Scientist: The target is the ribonuclease VapC from Sphingobium: MTFSLDANTIIALFKGNKQVWKNLERHSTLDCVVSSIVMHELYFGAFNSARVKENLDRIGALRFEVVDFARGDSRTAGEVRTNLARIGKPIGPLDTLIAGQALARGFTVITRNIREFSRVEGLSFENWED

The starting design is a 92-residue minibinder: EDEDEDEDEDEEVSKKKKKIVEEVIKEYKKKAEENGLSEEDFEEMKKEAKEFAKEFIKKKVDDDDDDDEEILEFFHFVLALRMQQMKDEALQ

Structure prediction before any mutation:
Amino acid sequence: MTFSLDANTIIALFKGNKQVWKNLERHSTLDCVVSSIVMHELYFGAFNSARVKENLDRIGALRFEVVDFARGDSRTAGEVRTNLARIGKPIGPLDTLIAGQALARGFTVITRNIREFSRVEGLSFENWED
Amino acid sequence: EDEDEDEDEDEEVSKKKKKIVEEVIKEYKKKAEENGLSEEDFEEMKKEAKEFAKEFIKKKVDDDDDDDEEILEFFHFVLALRMQQMKDEALQ
Repeated sequence: MTFSLDANTIIALFKGNKQVWKNLERHSTLDCVVSSIVMHELYFGAFNSARVKENLDRIGALRFEVVDFARGDSRTAGEVRTNLARIGKPIGPLDTLIAGQALARGFTVITRNIREFSRVEGLSFENWED
Repeated sequence: EDEDEDEDEDEEVSKKKKKIVEEVIKEYKKKAEENGLSEEDFEEMKKEAKEFAKEFIKKKVDDDDDDDEEILEFFHFVLALRMQQMKDEALQ
């Protein structure tokens, strides 16, 4: 089982969140990946911060496998976007890409934003902060 | 080399930071032993964490406790993550 960590979960790891660390220990770091879309979110946060160098160092120390956003991910994300639009319950555009990749690859999304990701039919997700 | 002795104010701050870093390293050495990691495994994770500690120790932060706390938090993060990864790799 592969877990795709979202940006908020990774920030919680940086901050020593007790529950997220407990879940990481239980599920093995070898089964955790980070989408290149999430890496983009982390880099944006770093460059938009008061402590750019320090935050870039945090990102560089992650060492999780980074999964590039590929053509098959794009197809599935397009289907997710269309389905959510048709039911009038869109989610954030980057979250749509993350969800589409997770569905295409069979990942479980790790996020505290359960309300939005629960709108994606067939998606597995968990909140490691709880 | 004697360059560290030429910076009296930075030398005092650096000495305090080195002591804090040593306490964190001792804490994780104990944790690594408790998790069954070899001394060689601990030396590898310590080496990686010390690269970040060099910048923490060299940084002059006498007026910015938030920067020090965040850097120390990160030093803990690096040690904790590397320890868990090595443990997981050993279990395969």

What is the site like?

Colleague: The target offers a hydrophobic patch, including Leu13, Phe14, Trp21, Leu62 and Phe64, beside a charged stretch carrying Arg51, Lys53, Glu54, Asp57 and Arg58. The binder meets it mainly with helix 3, helped by helix 2. Every structure and outcome here is computed, not measured.

Scientist: How would R82Y fare against the starting design, our first template?

Colleague: Likely far worse. The binder's Arg82 rests against the target's Arg63 despite their like charges, and with tyrosine there is no reliable pose. Removing a repulsion ought to help, so the contacts don't explain this.

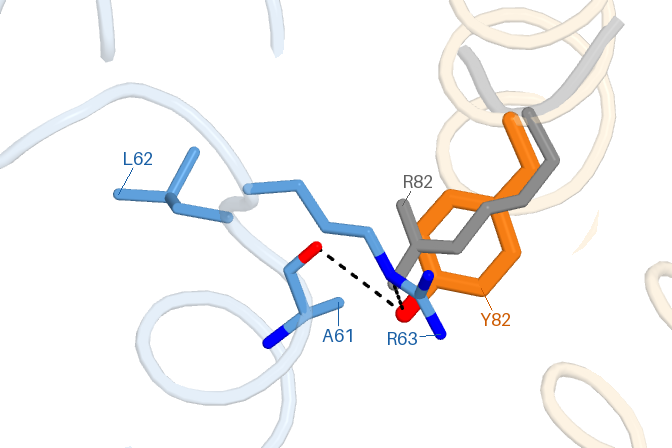
R82Y near the target's Ala61, Leu62 and Arg63, with the old side chain gray, the new one orange and target residues blue. Here and below, any dashes link polar atoms that lie close in one sampled model; the text follows the consensus of the predictions, so the two can differ.

Scientist: What happens to affinity with E55Y/L81T/D88S?

Colleague: Predicted affinity falls steeply, and the binder's placement becomes uncertain. In the template, Glu55 pairs with the target's Lys53, Leu81 lies against its Trp21, Leu62 and Phe64, and Asp88 hydrogen-bonds to its Thr29. Small, polar threonine may cover that hydrophobic patch poorly, but any of these replacements could be responsible.

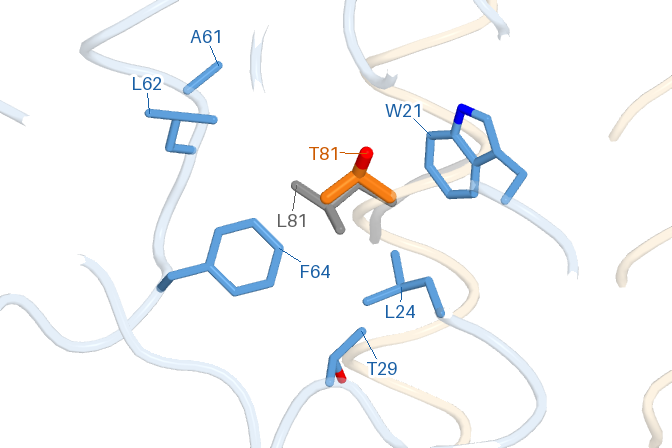
L81T, laid onto the earlier pose, near the target's Trp21, Leu62 and Phe64.

Scientist: Does N35K/H76D/A80F compromise binding?

Colleague: No, it's a predicted improvement and becomes the template. On helix 3, Ala80 reached only the target's Trp21, whereas Phe80 contacts Leu13, Trp21, Leu24 and Glu25. The binder's Asp76 just grazes Trp21, its Lys35 has no lasting contact, and its Glu73 gains a salt bridge to the target's Arg58. Extra hydrophobic burial by the ring is a plausible cause, though the replacements come together.

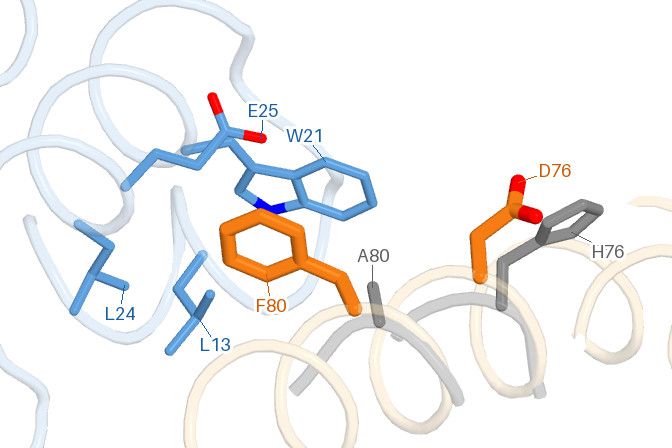
A80F and H76D beside the target's Leu13, Trp21, Leu24 and Glu25.

Scientist: How would R82Y do on this template?

Colleague: Likely far worse, with no dependable pose. Here the binder's Arg82 also hydrogen-bonds to the backbone of the target's Ala61, a bond tyrosine may be unable to keep. That can't be the whole reason, since the starting design lacks it.

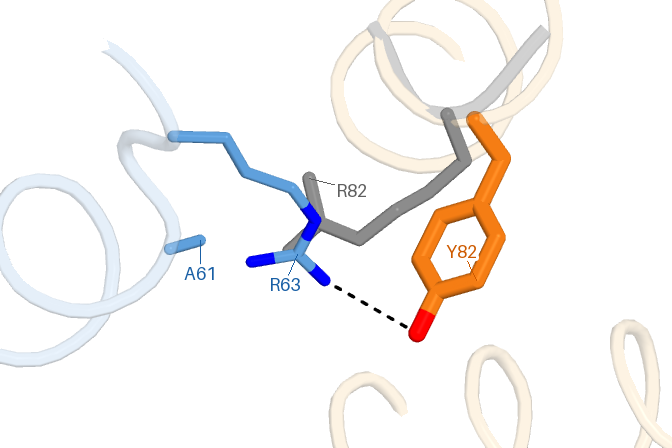
R82Y near the target's Ala61 and Arg63.

Scientist: How does affinity change with E55Y/E70M/Q85M?

Colleague: Predicted affinity falls. The binder's Glu70 forms salt bridges with the target's Arg51 and Arg58, while neutral Met70 only leans on Arg51 and Glu54. Met85 keeps Gln85's contacts but loses its hydrogen bond to the target's Arg63 backbone, and Tyr55 only brushes the target's Lys53, which Glu55 lay against. The lost polar interactions probably add up.

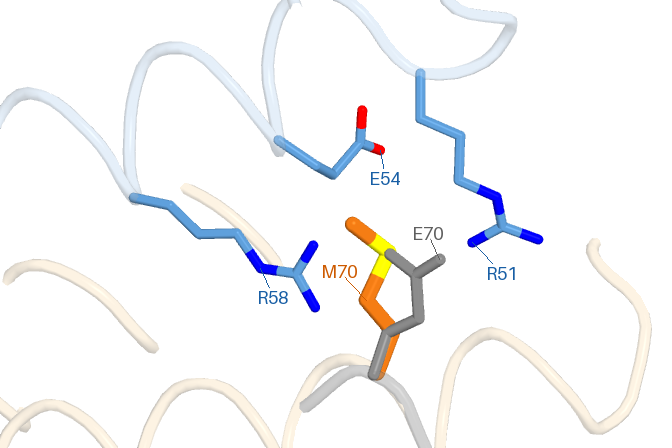
E70M among the target's Arg51, Glu54 and Arg58.

Scientist: Does F52M/E70Q/F77E weaken binding?

Colleague: Yes, severely in the prediction, and no clear pose emerges. The binder's Phe77 sits against the target's Leu13, Phe14, Ala61 and Leu62, where burying a glutamate should be costly. The variant also removes Glu70's charge and the Phe52 ring that lies along the target's charged helix, so the blame can't be assigned.

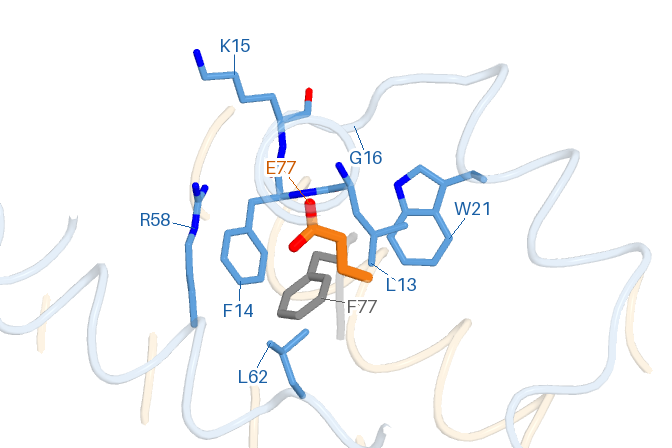
F77E near the target's Leu13, Phe14, Trp21 and Leu62.

Scientist: How would F52M/E73K/F80I compare with the template?

Colleague: Likely far worse, without a trustworthy pose. The binder's Glu73 lies by the target's Lys15 and pairs with its Arg58, so lysine would bring positive charge to a positive spot. Isoleucine may not fill the space Phe80 occupies, and the Phe52 ring goes too. No single effect is isolated.

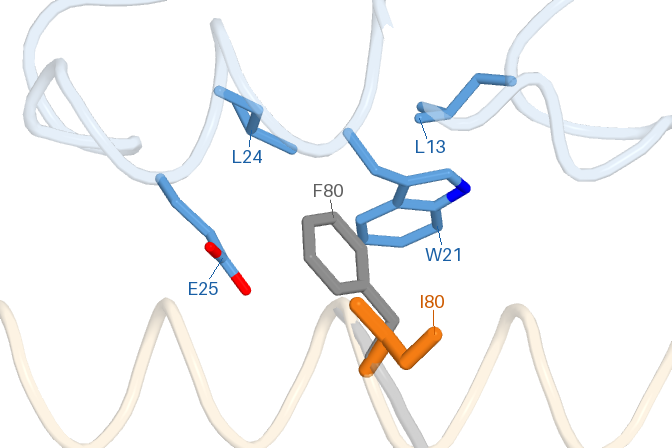
F80I near the target's Leu13, Trp21, Leu24 and Glu25.

Scientist: What does E73Q do to affinity?

Colleague: Predicted affinity falls. The binder's Gln73 still touches the target's Lys15, but the salt bridge to Arg58 goes, as does the one from the binder's Glu70 to that arginine. Glutamine is nearly glutamate's shape, which suggests the charge is what matters.

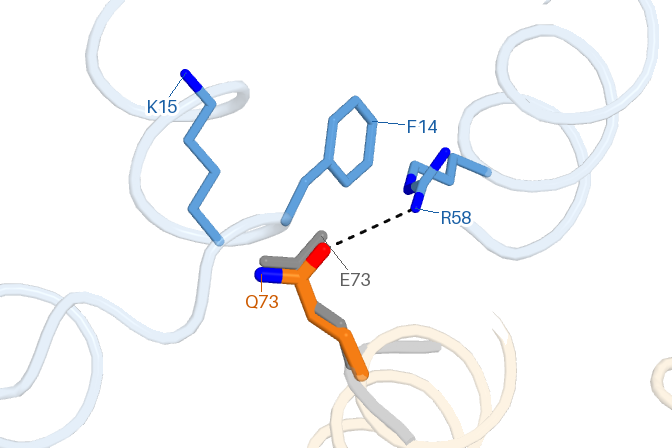
E73Q beside the target's Phe14, Lys15 and Arg58.

Scientist: Does D66A/F77S/D88Y compromise binding?

Colleague: Yes, heavily by prediction, and the pose is left in doubt. The binder's Asp66 hardly reaches the target's Arg51, so the other replacements are likelier causes. Serine cannot cover the hydrophobic patch as Phe77 does, and tyrosine may disrupt Asp88's hydrogen bonds to the target's Thr29.

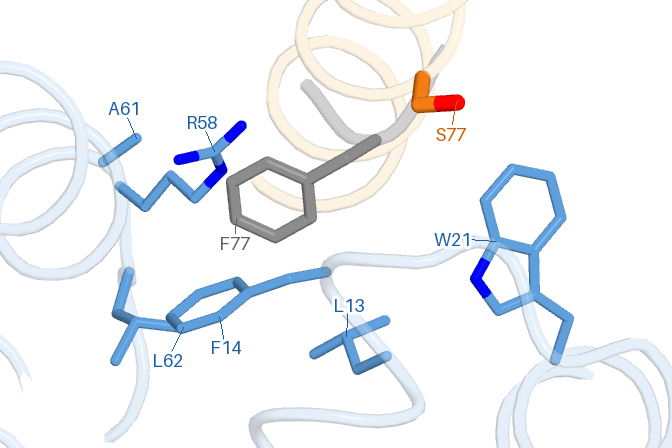
F77S, laid onto the earlier pose, near the target's Leu13, Phe14, Ala61 and Leu62.

Scientist: Were the binder to carry E70K, how would it fare?

Colleague: Likely far worse, with no convincing placement. The binder's Glu70 bridges the target's Arg51 and Arg58, and lysine presumably turns attraction into repulsion. That fits the poorer results of the variants with methionine or glutamine here.

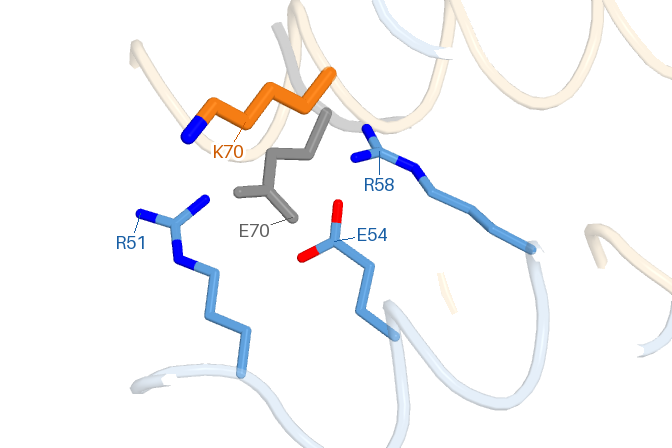
E70K among the target's Arg51, Glu54 and Arg58.

Scientist: What change in affinity comes with K59H?

Colleague: Predicted affinity rises, and this is the new template. On helix 2, Lys59 sat close to the target's like-charged Arg51. Histidine, shorter and mostly neutral, rests on the target's Lys53 instead, probably easing the repulsion. Other contacts shift, with the binder's Phe56 reaching the target's Asp57 and its Lys35 pairing with the target's Glu25.

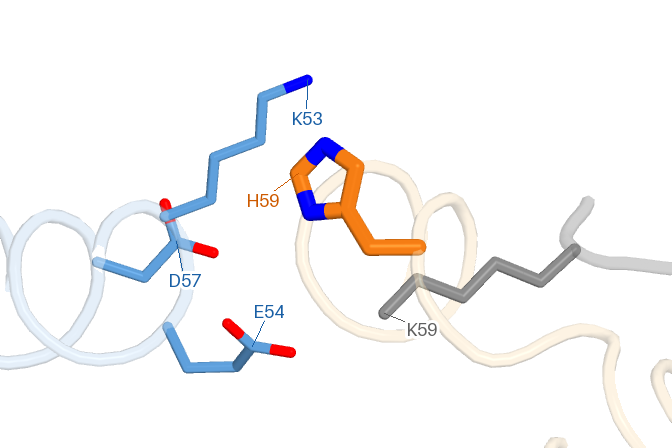
K59H, with the old binder laid onto the new pose, near the target's Lys53, Glu54 and Asp57.

Scientist: Does D67A hurt binding?

Colleague: Yes, it's predicted to hurt badly, leaving no reliable pose. The binder's Asp67 forms a salt bridge with the target's Arg51, which alanine cannot do. Aspartate early in a helix can also stabilize it, so the loss may be twofold.

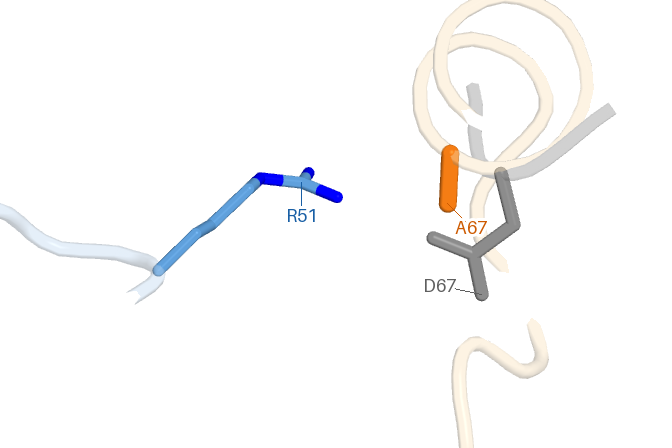
D67A beside the target's Arg51.

Scientist: How would F80Y fare relative to the template?

Colleague: Likely far worse, and the pose is uncertain. The binder's Phe80 nestles among the target's Leu13, Trp21, Leu24 and Glu25. Tyrosine adds only a hydroxyl, so this largely hydrophobic spot seems to lack either room or a hydrogen-bonding partner for it.

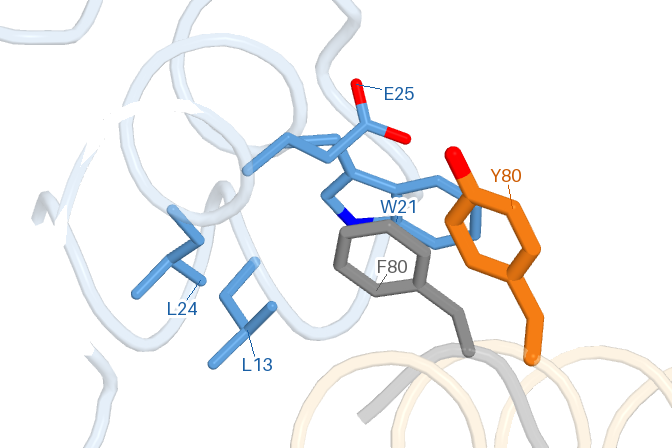
F80Y, laid onto the earlier pose, among the target's Leu13, Trp21, Leu24 and Glu25.

Scientist: How does affinity respond to Q84K?

Colleague: Predicted affinity rises, and the variant becomes the template. The binder's Gln84 simply lay against the target's Glu25. Lys84 keeps that contact, reaches Thr29 and hydrogen-bonds to the backbone of Glu25 and His27. A target helix ends there, and its exposed carbonyls probably suit a long, positive side chain. The binder's His59 also gains a hydrogen bond to the target's Asp57.

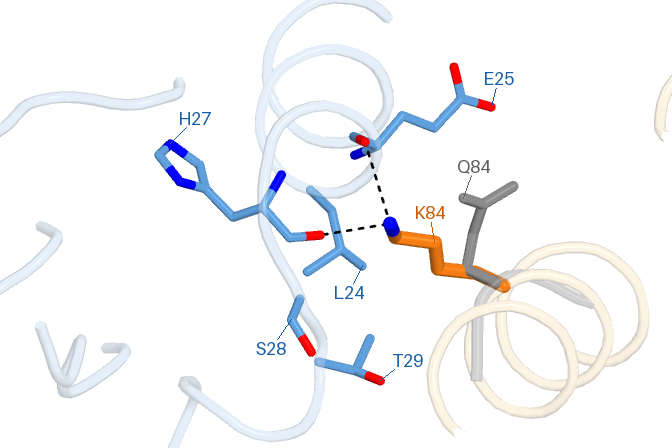
Q84K near the target's Glu25, His27 and Thr29.

Scientist: Does F52R compromise binding?

Colleague: Yes, the predicted loss is large. The binder's Phe52, on helix 2, lies over the target's Gly60 and Ala61, whereas Arg52 makes no lasting contact. Those small residues leave a flat surface that likely suits a ring better than a flexible, charged chain.

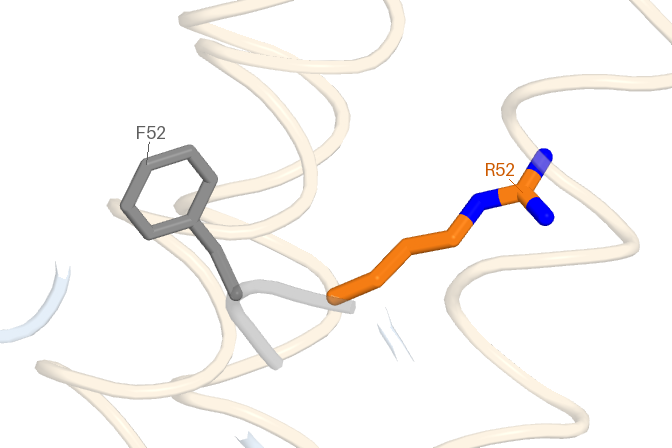
F52R, with the old binder laid onto the new pose and no target residue close enough to draw.

Scientist: And how would R82Y fare now?

Colleague: Likely far worse, again with no settled pose. The binder's Arg82 shows only its like-charge proximity to the target's Arg63, so the contacts leave this unexplained.

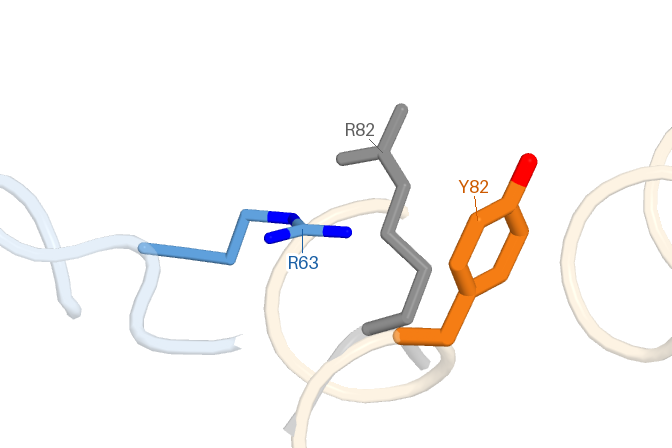
R82Y beside the target's Arg63.

Scientist: Which design is best overall?

Colleague: The one carrying N35K/K59H/H76D/A80F/Q84K, predicted to bind far better than the start, with a confidently modelled interface: EDEDEDEDEDEEVSKKKKKIVEEVIKEYKKKAEEKGLSEEDFEEMKKEAKEFAKEFIKHKVDDDDDDDEEILEFFDFVLFLRMKQMKDEALQ

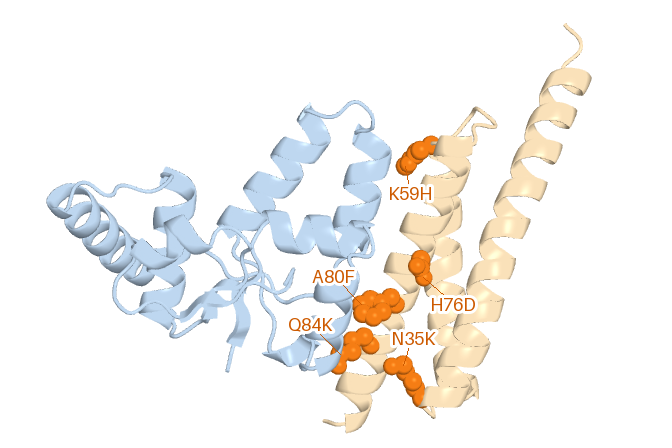
The final complex, with the target pale blue, the binder pale orange and side chains that differ from the start as orange spheres.

Scientist: So what does this target want from a binder?

Colleague: The predictions favor hydrophobic side chains along helix 3, with Phe77, Phe80 and Leu81 covering the target's patch from Leu13 to Trp21, Leu62 and Phe64. The evidence for positions 77 and 81 comes only from combined replacements. They also favor acids at binder positions 67, 70 and 73, facing the target's Arg51 and Arg58.

Around those, the preferred binder residues are phenylalanine at 52 over the target's Gly60 and Ala61, histidine rather than lysine at 59, and lysine at 84 for the target's exposed backbone. The binder's Asp88 holds the target's Thr29, though it is never changed alone.

The predictions argue against neutralizing or reversing those helix 3 acids, putting polar groups on the hydrophobic patch, even a hydroxyl at 80, and placing arginine at 52. They also disfavor tyrosine in place of the binder's Arg82, a reminder that an apparent charge clash isn't always worth removing.